Scientist: The target is a glycosyltransferase family 2 protein from Desulfovibrio piger, possibly just one domain of it. A nanobody is modelled against a patch of loops and strand bearing several arginines and an isoleucine.

The target sequence is MPAISVLLPVYNAAHFIEKAITSILTQTMKNFEFIIINDGSTDSSGEILQKFAHKDIRIRLVQRPNKGLISTLNEGIALARSPFIARMDADDIRTPQSAKMSI

The starting nanobody is QVQLQESGGGLVQAGGSLRLSCAASGTTFSIDLSGWYRQAPGKEREFVATIYGDGTTRYADSVKGRFTISRDNAKNTVYLQMNSLKPEDTAVYYCAVALDDDDYDAYWGQGTQVTVSS

A model of the two together, with the target as the first chain:
């Protein structure tokens, strides 16, 4: 069981997602699932996301037409296997972070 | 060292069935997360099915009702039963597992070819 579910909604974020994903994958906390939902991006976000998902089984990638941020977040929460969910935004480049929230 | 051995691929006519197996060896840790992925020539690798430690399963929409993922914990083996096969199911199928260890280590198989002719 993953200790935490990290949720990353993506929409037209090709410039940011590589750094954002790498920052999560290199955290000191390693026991997590990484739920990434591509909300119908029209840039190269989908290609970049697919490359990461193919390399790390912890990544659960959903790619589908645009439905908006709220629908995307609710979808991610429904997919989460951990009671502890941490939201990350594609433009949020940070040093490693500890586990945060439950729903 | 952990090794994954996939088997059960091959050539089959449309409407036929195949059963893929993925045996994990070289570890004392239990498998927490197991999945099957596939990649057709010239296409991106895509999700097919996942089975979690609690027995929960998840499927891509394209395979729901036709494919069944299962596992045998005593053998550290994951299965994918593929029924009603279509030419668009043609791909290299990869097994992947994540162990229930402190590092949540993940491993990928070498892949097994599935070819569905019409």
């Amino acid at each position: 069981m993953p200790a935490i579910s990290v949720l990353l909604p993506v929409y037209n974020a090709a410039h940011f997602i590589e750094k954002a994903i790498t920052s999560i994958l290199t955290q000191t906390m390693k026991n997590f699932e990484f739920i990434i939902i591509n909300d119908g991006s029209t840039d190269s976000s989908g290609e970049i996301l697919q490359k990461f998902a193919h390399k790390d089984i912890r990544i659960r990638l959903v790619q589908r037409p645009n439905k908006g941020l709220i629908s995307t977040l609710n979808e991610g929460i429904a997919l989460a296997r951990s009671p502890f969910i941490a939201r990350m935004d594609a433009d949020d480049i940070r040093t490693p972070q500890s586990a945060k929230m439950s729903i | 060292q952990v090794q994954l051995q996939e088997s059960g691929g091959g050539l089959v006519q449309a409407g036929g069935s195949l059963r893929l197996s993925c045996a994990a060896s070289g570890t004392t840790f239990s498998i927490d997360l197991s999945g099957w992925y596939r990649q057709a020539p010239g296409k991106e690798r895509e999700f097919v099915a996942t089975i979690y430690g609690d027995g929960t399963t998840r499927y891509a929409d394209s395979v729901k009702g036709r494919f069944t993922i299962s596992r045998d914990n005593a053998k550290n083996t994951v299965y994918l039963q593929m029924n009603s096969l279509k030419p668009e199911d043609t791909a290299v199928y990869y097994c992947a597992v994540a162990l229930d260890d402190d590092d949540y280590d993940a491993y990928w198989g070498q892949g097994t070819q599935v070819t569905v002719s019409s």

Numbering runs sequentially along each chain, with no antibody scheme. How does the nanobody sit?

Colleague: Its L33 in CDR1 rests on target I57. In CDR2, Y52 lies against target R81, and R58 against the like-charged target R60. Y104 in CDR3 meets the target's N31 and R58. All structures and effects here are computer predictions, with no lab measurement behind them.

Scientist: What does Y52D+R58T do in CDR2?

Colleague: The mutant ranks lower than the start. It has no reliable docked position, so I cannot trace new contacts. Losing the long side chains that lay against target R81 and R60 may outweigh the more suitable charge.

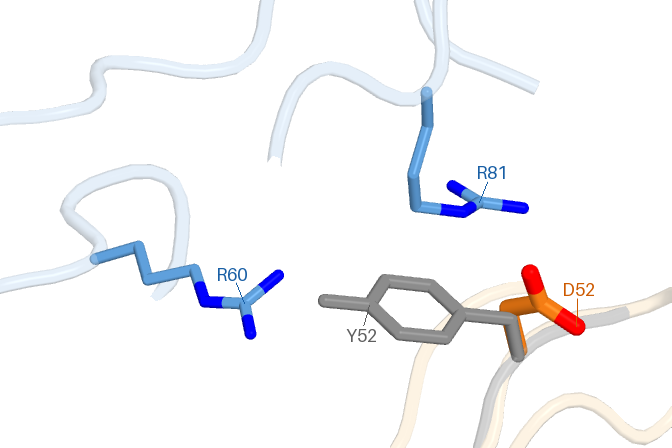
Y52D, overlaid on the earlier pose near target R60 and R81, with the old side chain gray, the new one orange and target residues blue. These views use one predicted model apiece and draw its polar contacts as dashes; some don't hold up in repeat predictions, and the text doesn't count them.

Scientist: And R58Y alone?

Colleague: It is predicted to be deleterious. Tyrosine removes the positive charge beside target R60, but the nanobody's placement again becomes uncertain. Perhaps the ring is too bulky there.

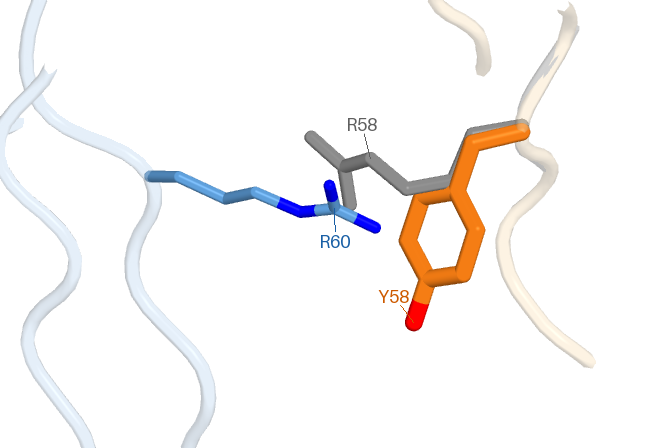
R58Y, overlaid on the earlier pose beside target R60.

Scientist: What about A106Q in CDR3?

Colleague: That swap is expected to enhance affinity, and it becomes the working design. Alanine only grazes target I57. Glutamine reaches far enough to pack against it and hydrogen-bond to both its backbone and target D56. The nanobody's Y37 and A98 also settle onto I57.

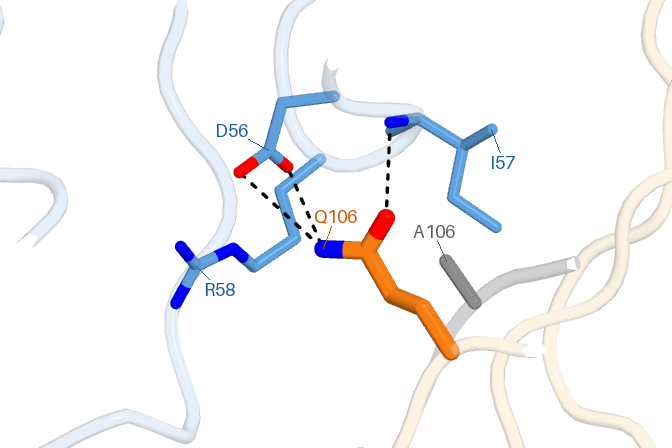
A106Q with target D56, I57 and R58.

Scientist: Staying in CDR3, how does D101E+Y104I fare?

Colleague: It is computed to be unfavorable. Y104 spreads across target P2, N31, F32 and R58 and hydrogen-bonds to target R81, whereas isoleucine keeps only N31. E101 loses aspartate's light touch on N31. I suspect the missing ring, though the swaps are not separated.

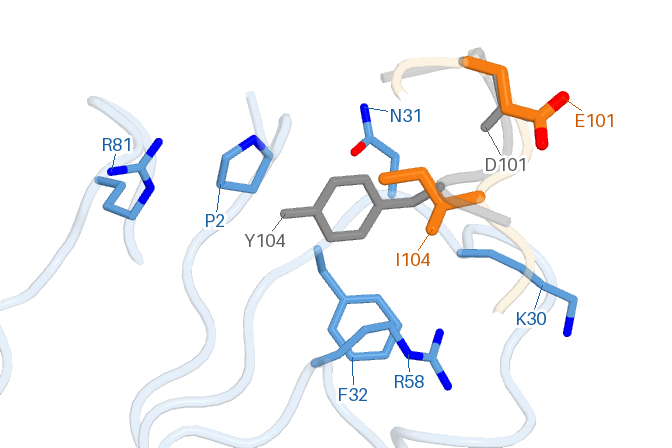
Y104I and D101E with target P2, K30, N31, F32, R58 and R81.

Scientist: And R58H+Y104T?

Colleague: This pair ranks lower than the working design. H58 stays against target R60 and adds a hydrogen bond to the target's L61 backbone, but T104 retains only target N31. Both smaller residues at 104 give up the same contacts, which suggests a need for tyrosine's broad ring and hydroxyl.

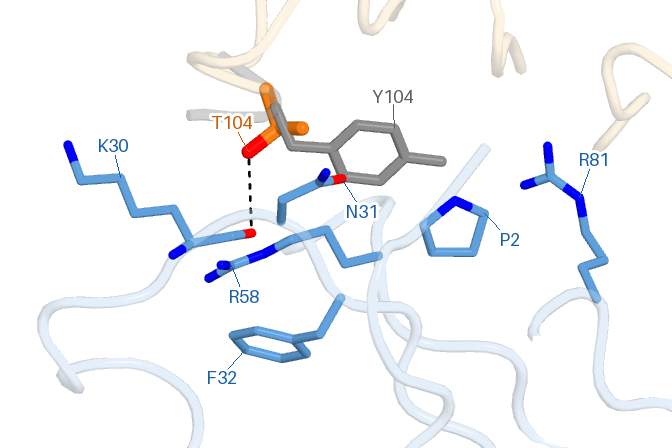
Y104T with target P2, K30, N31, F32, R58 and R81.

Scientist: What happens with L33Y+A98D, in CDR1 and CDR3?

Colleague: It is predicted to be severely damaging. Both original residues pack against target I57, and the mutant finds no convincing pose. A large ring could crowd that isoleucine, and a carboxylate would be costly to bury against it. Either could be responsible.

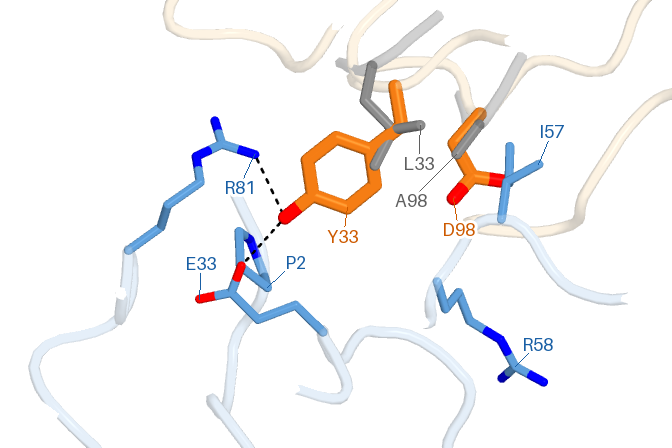
L33Y and A98D with target P2, E33, I57, R58 and R81.

Scientist: How about A98M+D101Q?

Colleague: The prediction is neutral, so neither is kept. Residue 98 shifts from target I57 to target R58, and Q101 has no lasting contact. The nanobody's D54 replaces its D32 as salt-bridge partner to target R81. Position 98 apparently has room for a longer nonpolar chain.

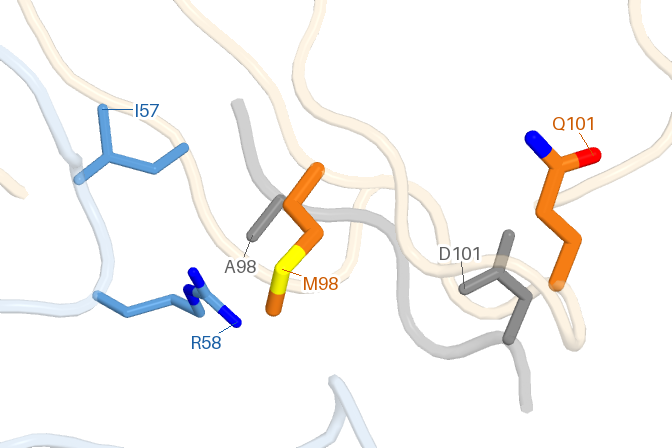
A98M and D101Q with target I57 and R58.

Scientist: What of T56I in CDR2 together with Q106D?

Colleague: They are expected to reduce affinity. Residue 56 goes from no stable contact to brushing target R60. Meanwhile D106 loses glutamine's hydrogen bonds and packing, and puts a negative charge near target D56. That repulsion is a plausible cause.

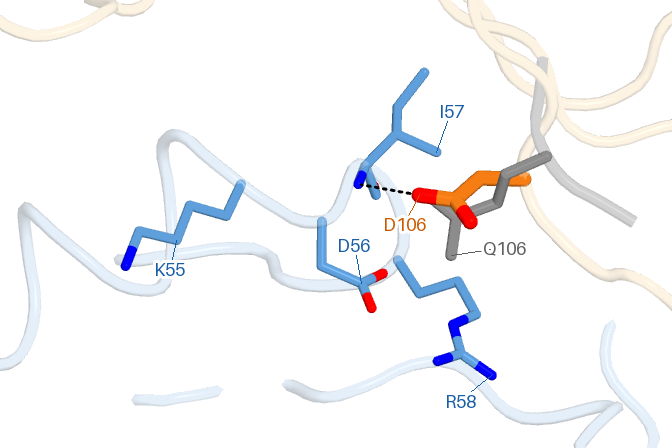
Q106D with target K55, D56, I57 and R58.

Scientist: And the nanobody's R58N?

Colleague: It is predicted to be tolerated, without gain, and is not adopted. Asparagine still lies against target R60, now uncharged. Removing that repulsion seems insufficient by itself.

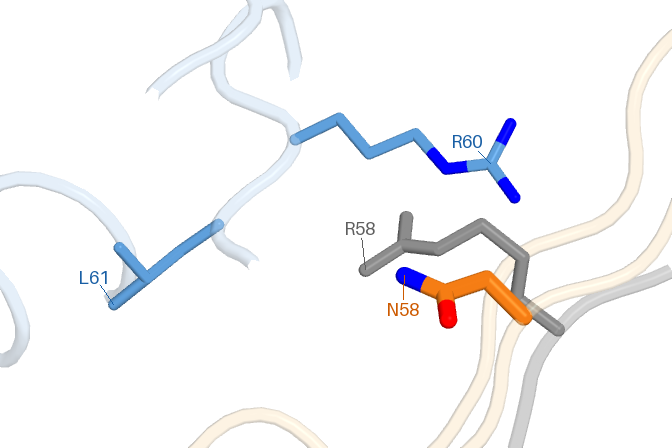
R58N with target R60 and L61.

Scientist: Does D103N in CDR3 matter?

Colleague: Its rank is essentially unchanged, so the aspartate stays. Either residue only skims target K30 and N31, so the charge probably contributes little.

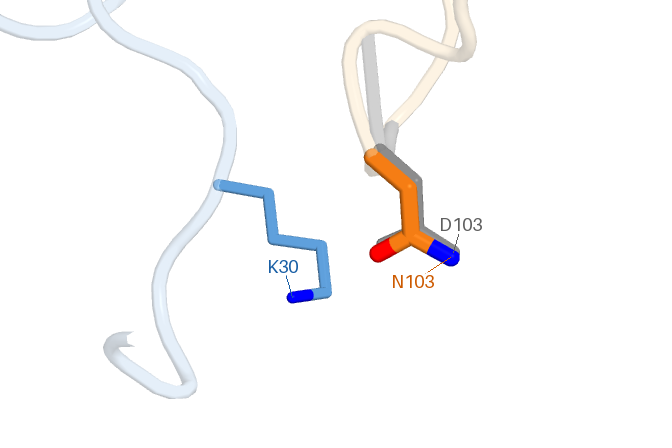
D103N beside target K30.

Scientist: What about L33V+T56D?

Colleague: This mutant is predicted to be beneficial and becomes the working design. Valine preserves leucine's packing on target I57, although the nanobody's Y37, A98 and W108 lose theirs. The new aspartate forms a salt bridge with target R60, where threonine had no steady partner. That bridge is an appealing explanation, but valine may contribute too.

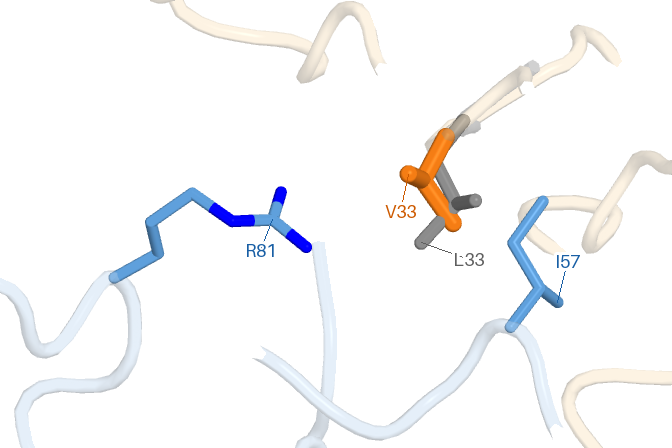
L33V with target I57 and R81.

Scientist: And S34W in CDR1 with D100F in CDR3?

Colleague: The pair is computed to be strongly unfavorable. Tryptophan, like serine, hardly reaches target I57. D100 hydrogen-bonds to the target's M1 backbone; F100 bonds there through its own backbone and packs on M1 and P2. However, the nanobody's Y104 loses P2, and its D102 loses a backbone bond to target N31. The added bulk may displace CDR3, though these contacts hardly explain so large a drop.

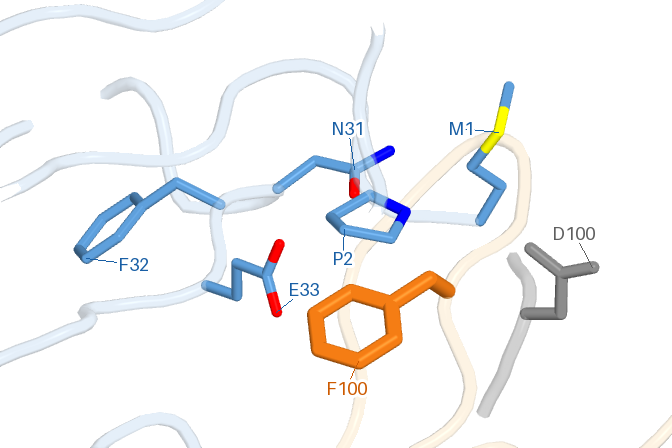
D100F with target M1, P2, N31, F32 and E33.

Scientist: How does R58Q+D101S compare?

Colleague: It ranks about level and is not carried forward. Q58 exchanges the charge near target R60 for a hydrogen bond to the target's L61 backbone. S101 keeps aspartate's bond to target N31, presumably because that bond uses the nanobody's backbone.

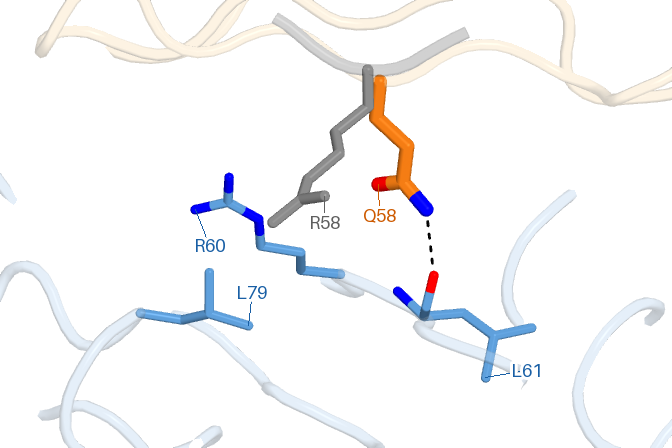
R58Q with target R60, L61 and L79.

Scientist: And Y52Q+Q106S?

Colleague: These are predicted to be neutral, leaving the working design as it is. Q52 keeps tyrosine's contact with target R60 but loses R81. S106 gives up glutamine's hydrogen bonds and scarcely meets target I57. A new salt bridge from the nanobody's D105 to target K30 may compensate, so Q106 does not look indispensable here.

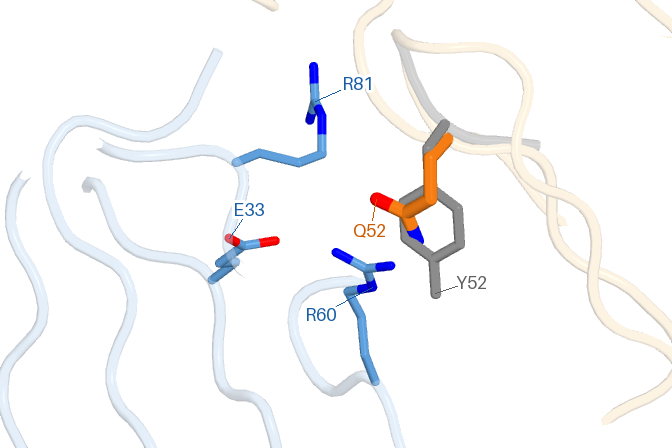
Y52Q with target E33, R60 and R81.

Scientist: What does Y52E+A98I do?

Colleague: It is predicted to be tolerated but no better, so it is set aside. E52 forms salt bridges with target R60 and R81, which tyrosine packs against, but it also approaches the negative target E33. I98 packs on target I57 more fully than alanine does. Repulsion and lost backbone bonds elsewhere may cancel these gains.

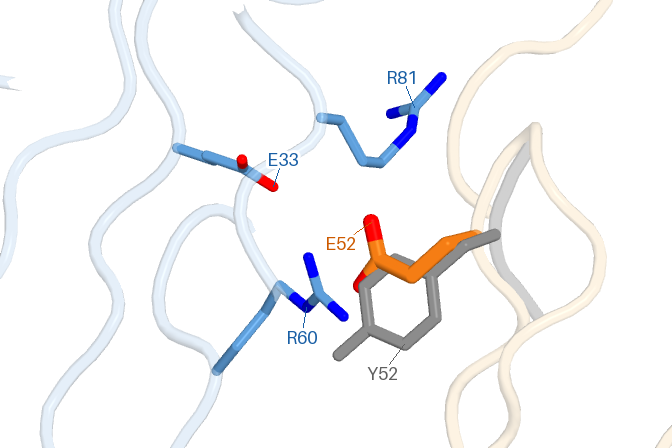
Y52E with target E33, R60 and R81.

Scientist: And Y52E+G53E, both in CDR2?

Colleague: That combination is expected to reduce affinity. E52 again bridges both target arginines near target E33, while E53 loses glycine's slight contact with R81. The nanobody's D56 loses its bridge to R60, and its Y104 no longer bonds to R81. The loop may need glycine's flexibility, or may now hold too many acids.

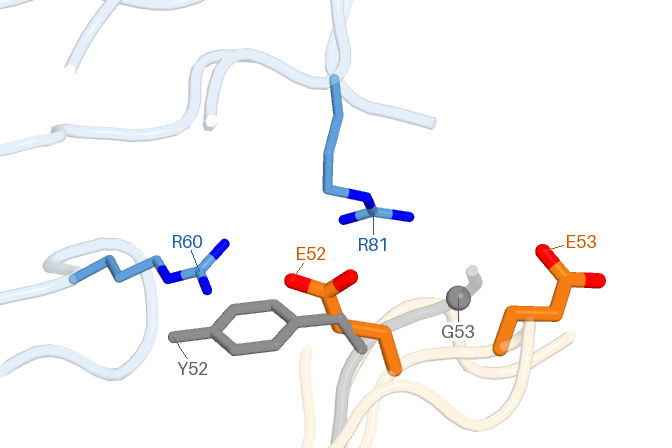
Y52E and G53E with target R60 and R81.

Scientist: What about D56Q+R58H in the same loop?

Colleague: It is predicted to be advantageous and becomes the working design. Q56 holds target R60 with a hydrogen bond in place of the salt bridge. H58 removes arginine's like charge, packs against R60 and bonds to the target's L61 backbone. Histidine makes those contacts in the lower-ranking R58H+Y104T too, which points toward threonine as the problem there. Here the two swaps share the credit.

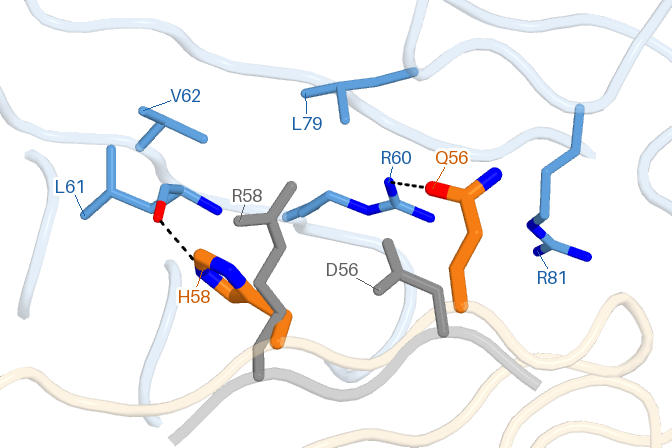
R58H and D56Q with target R60, L61, V62, L79 and R81.

Scientist: And Q56D with D102P in CDR3?

Colleague: This mutant ranks lower. Residue 56 regains its salt bridge to target R60, and P102 keeps the backbone bond to target N31. But the nanobody's H58 comes off R60, and its D101 loses a backbone bond to N31. Aspartate may disturb the histidine, or proline may constrain CDR3.

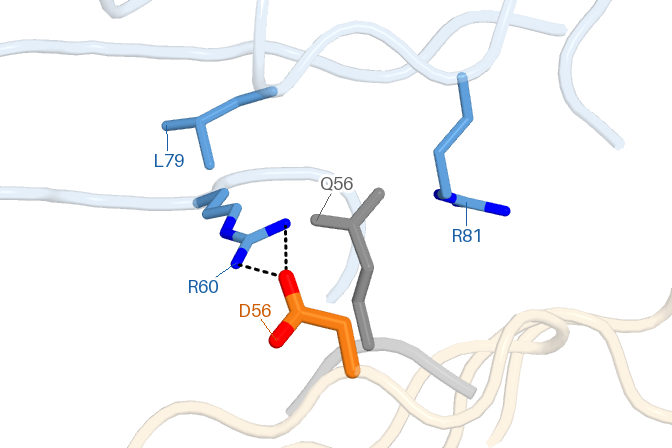
Q56D with target R60, L79 and R81.

Scientist: Which design comes out best overall?

Colleague: The one carrying L33V+T56Q+R58H+A106Q. It ranks far higher than the start, and its interface is predicted with confidence.

Its sequence is QVQLQESGGGLVQAGGSLRLSCAASGTTFSIDVSGWYRQAPGKEREFVATIYGDGQTHYADSVKGRFTISRDNAKNTVYLQMNSLKPEDTAVYYCAVALDDDDYDQYWGQGTQVTVSS

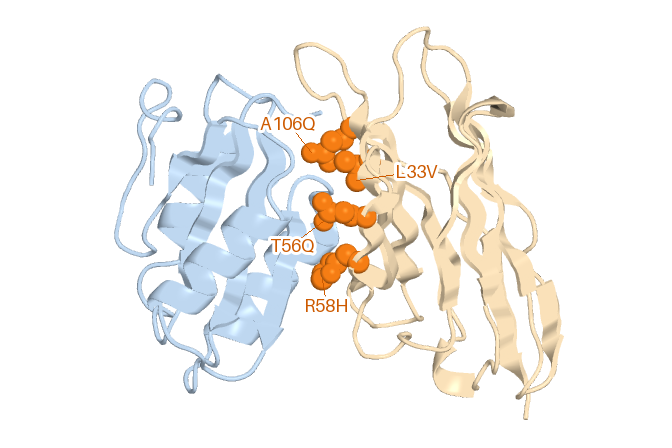
The final complex, with the target pale blue, the nanobody pale orange and side chains that differ from the start as orange spheres.

Scientist: So what does this target want from a binder?

Colleague: The predictions favor tyrosine at nanobody position 104, spanning target P2, N31, F32 and R58 and bonding to R81. Around target R60, they favor Y52 with polar, uncharged partners, Q56 and H58, the histidine also reaching the target's L61 backbone. Target I57 suits a modest aliphatic residue at 33 and glutamine at 106, which also bonds to target D56.

In support, the nanobody's D32 pairs with target R81, its residues 100 to 102 hydrogen-bond to target M1 and N31, and its framework meets target H54.

The predictions argue against shrinking Y104 or placing tyrosine at nanobody position 58. Large aromatics at 33, 34 or 100 and acids at 53, 98 or 106 also look risky, though each appears only in a paired swap. Extra salt bridges to the target's arginines do not reliably raise predicted affinity, so preserve the surrounding packing and backbone bonds.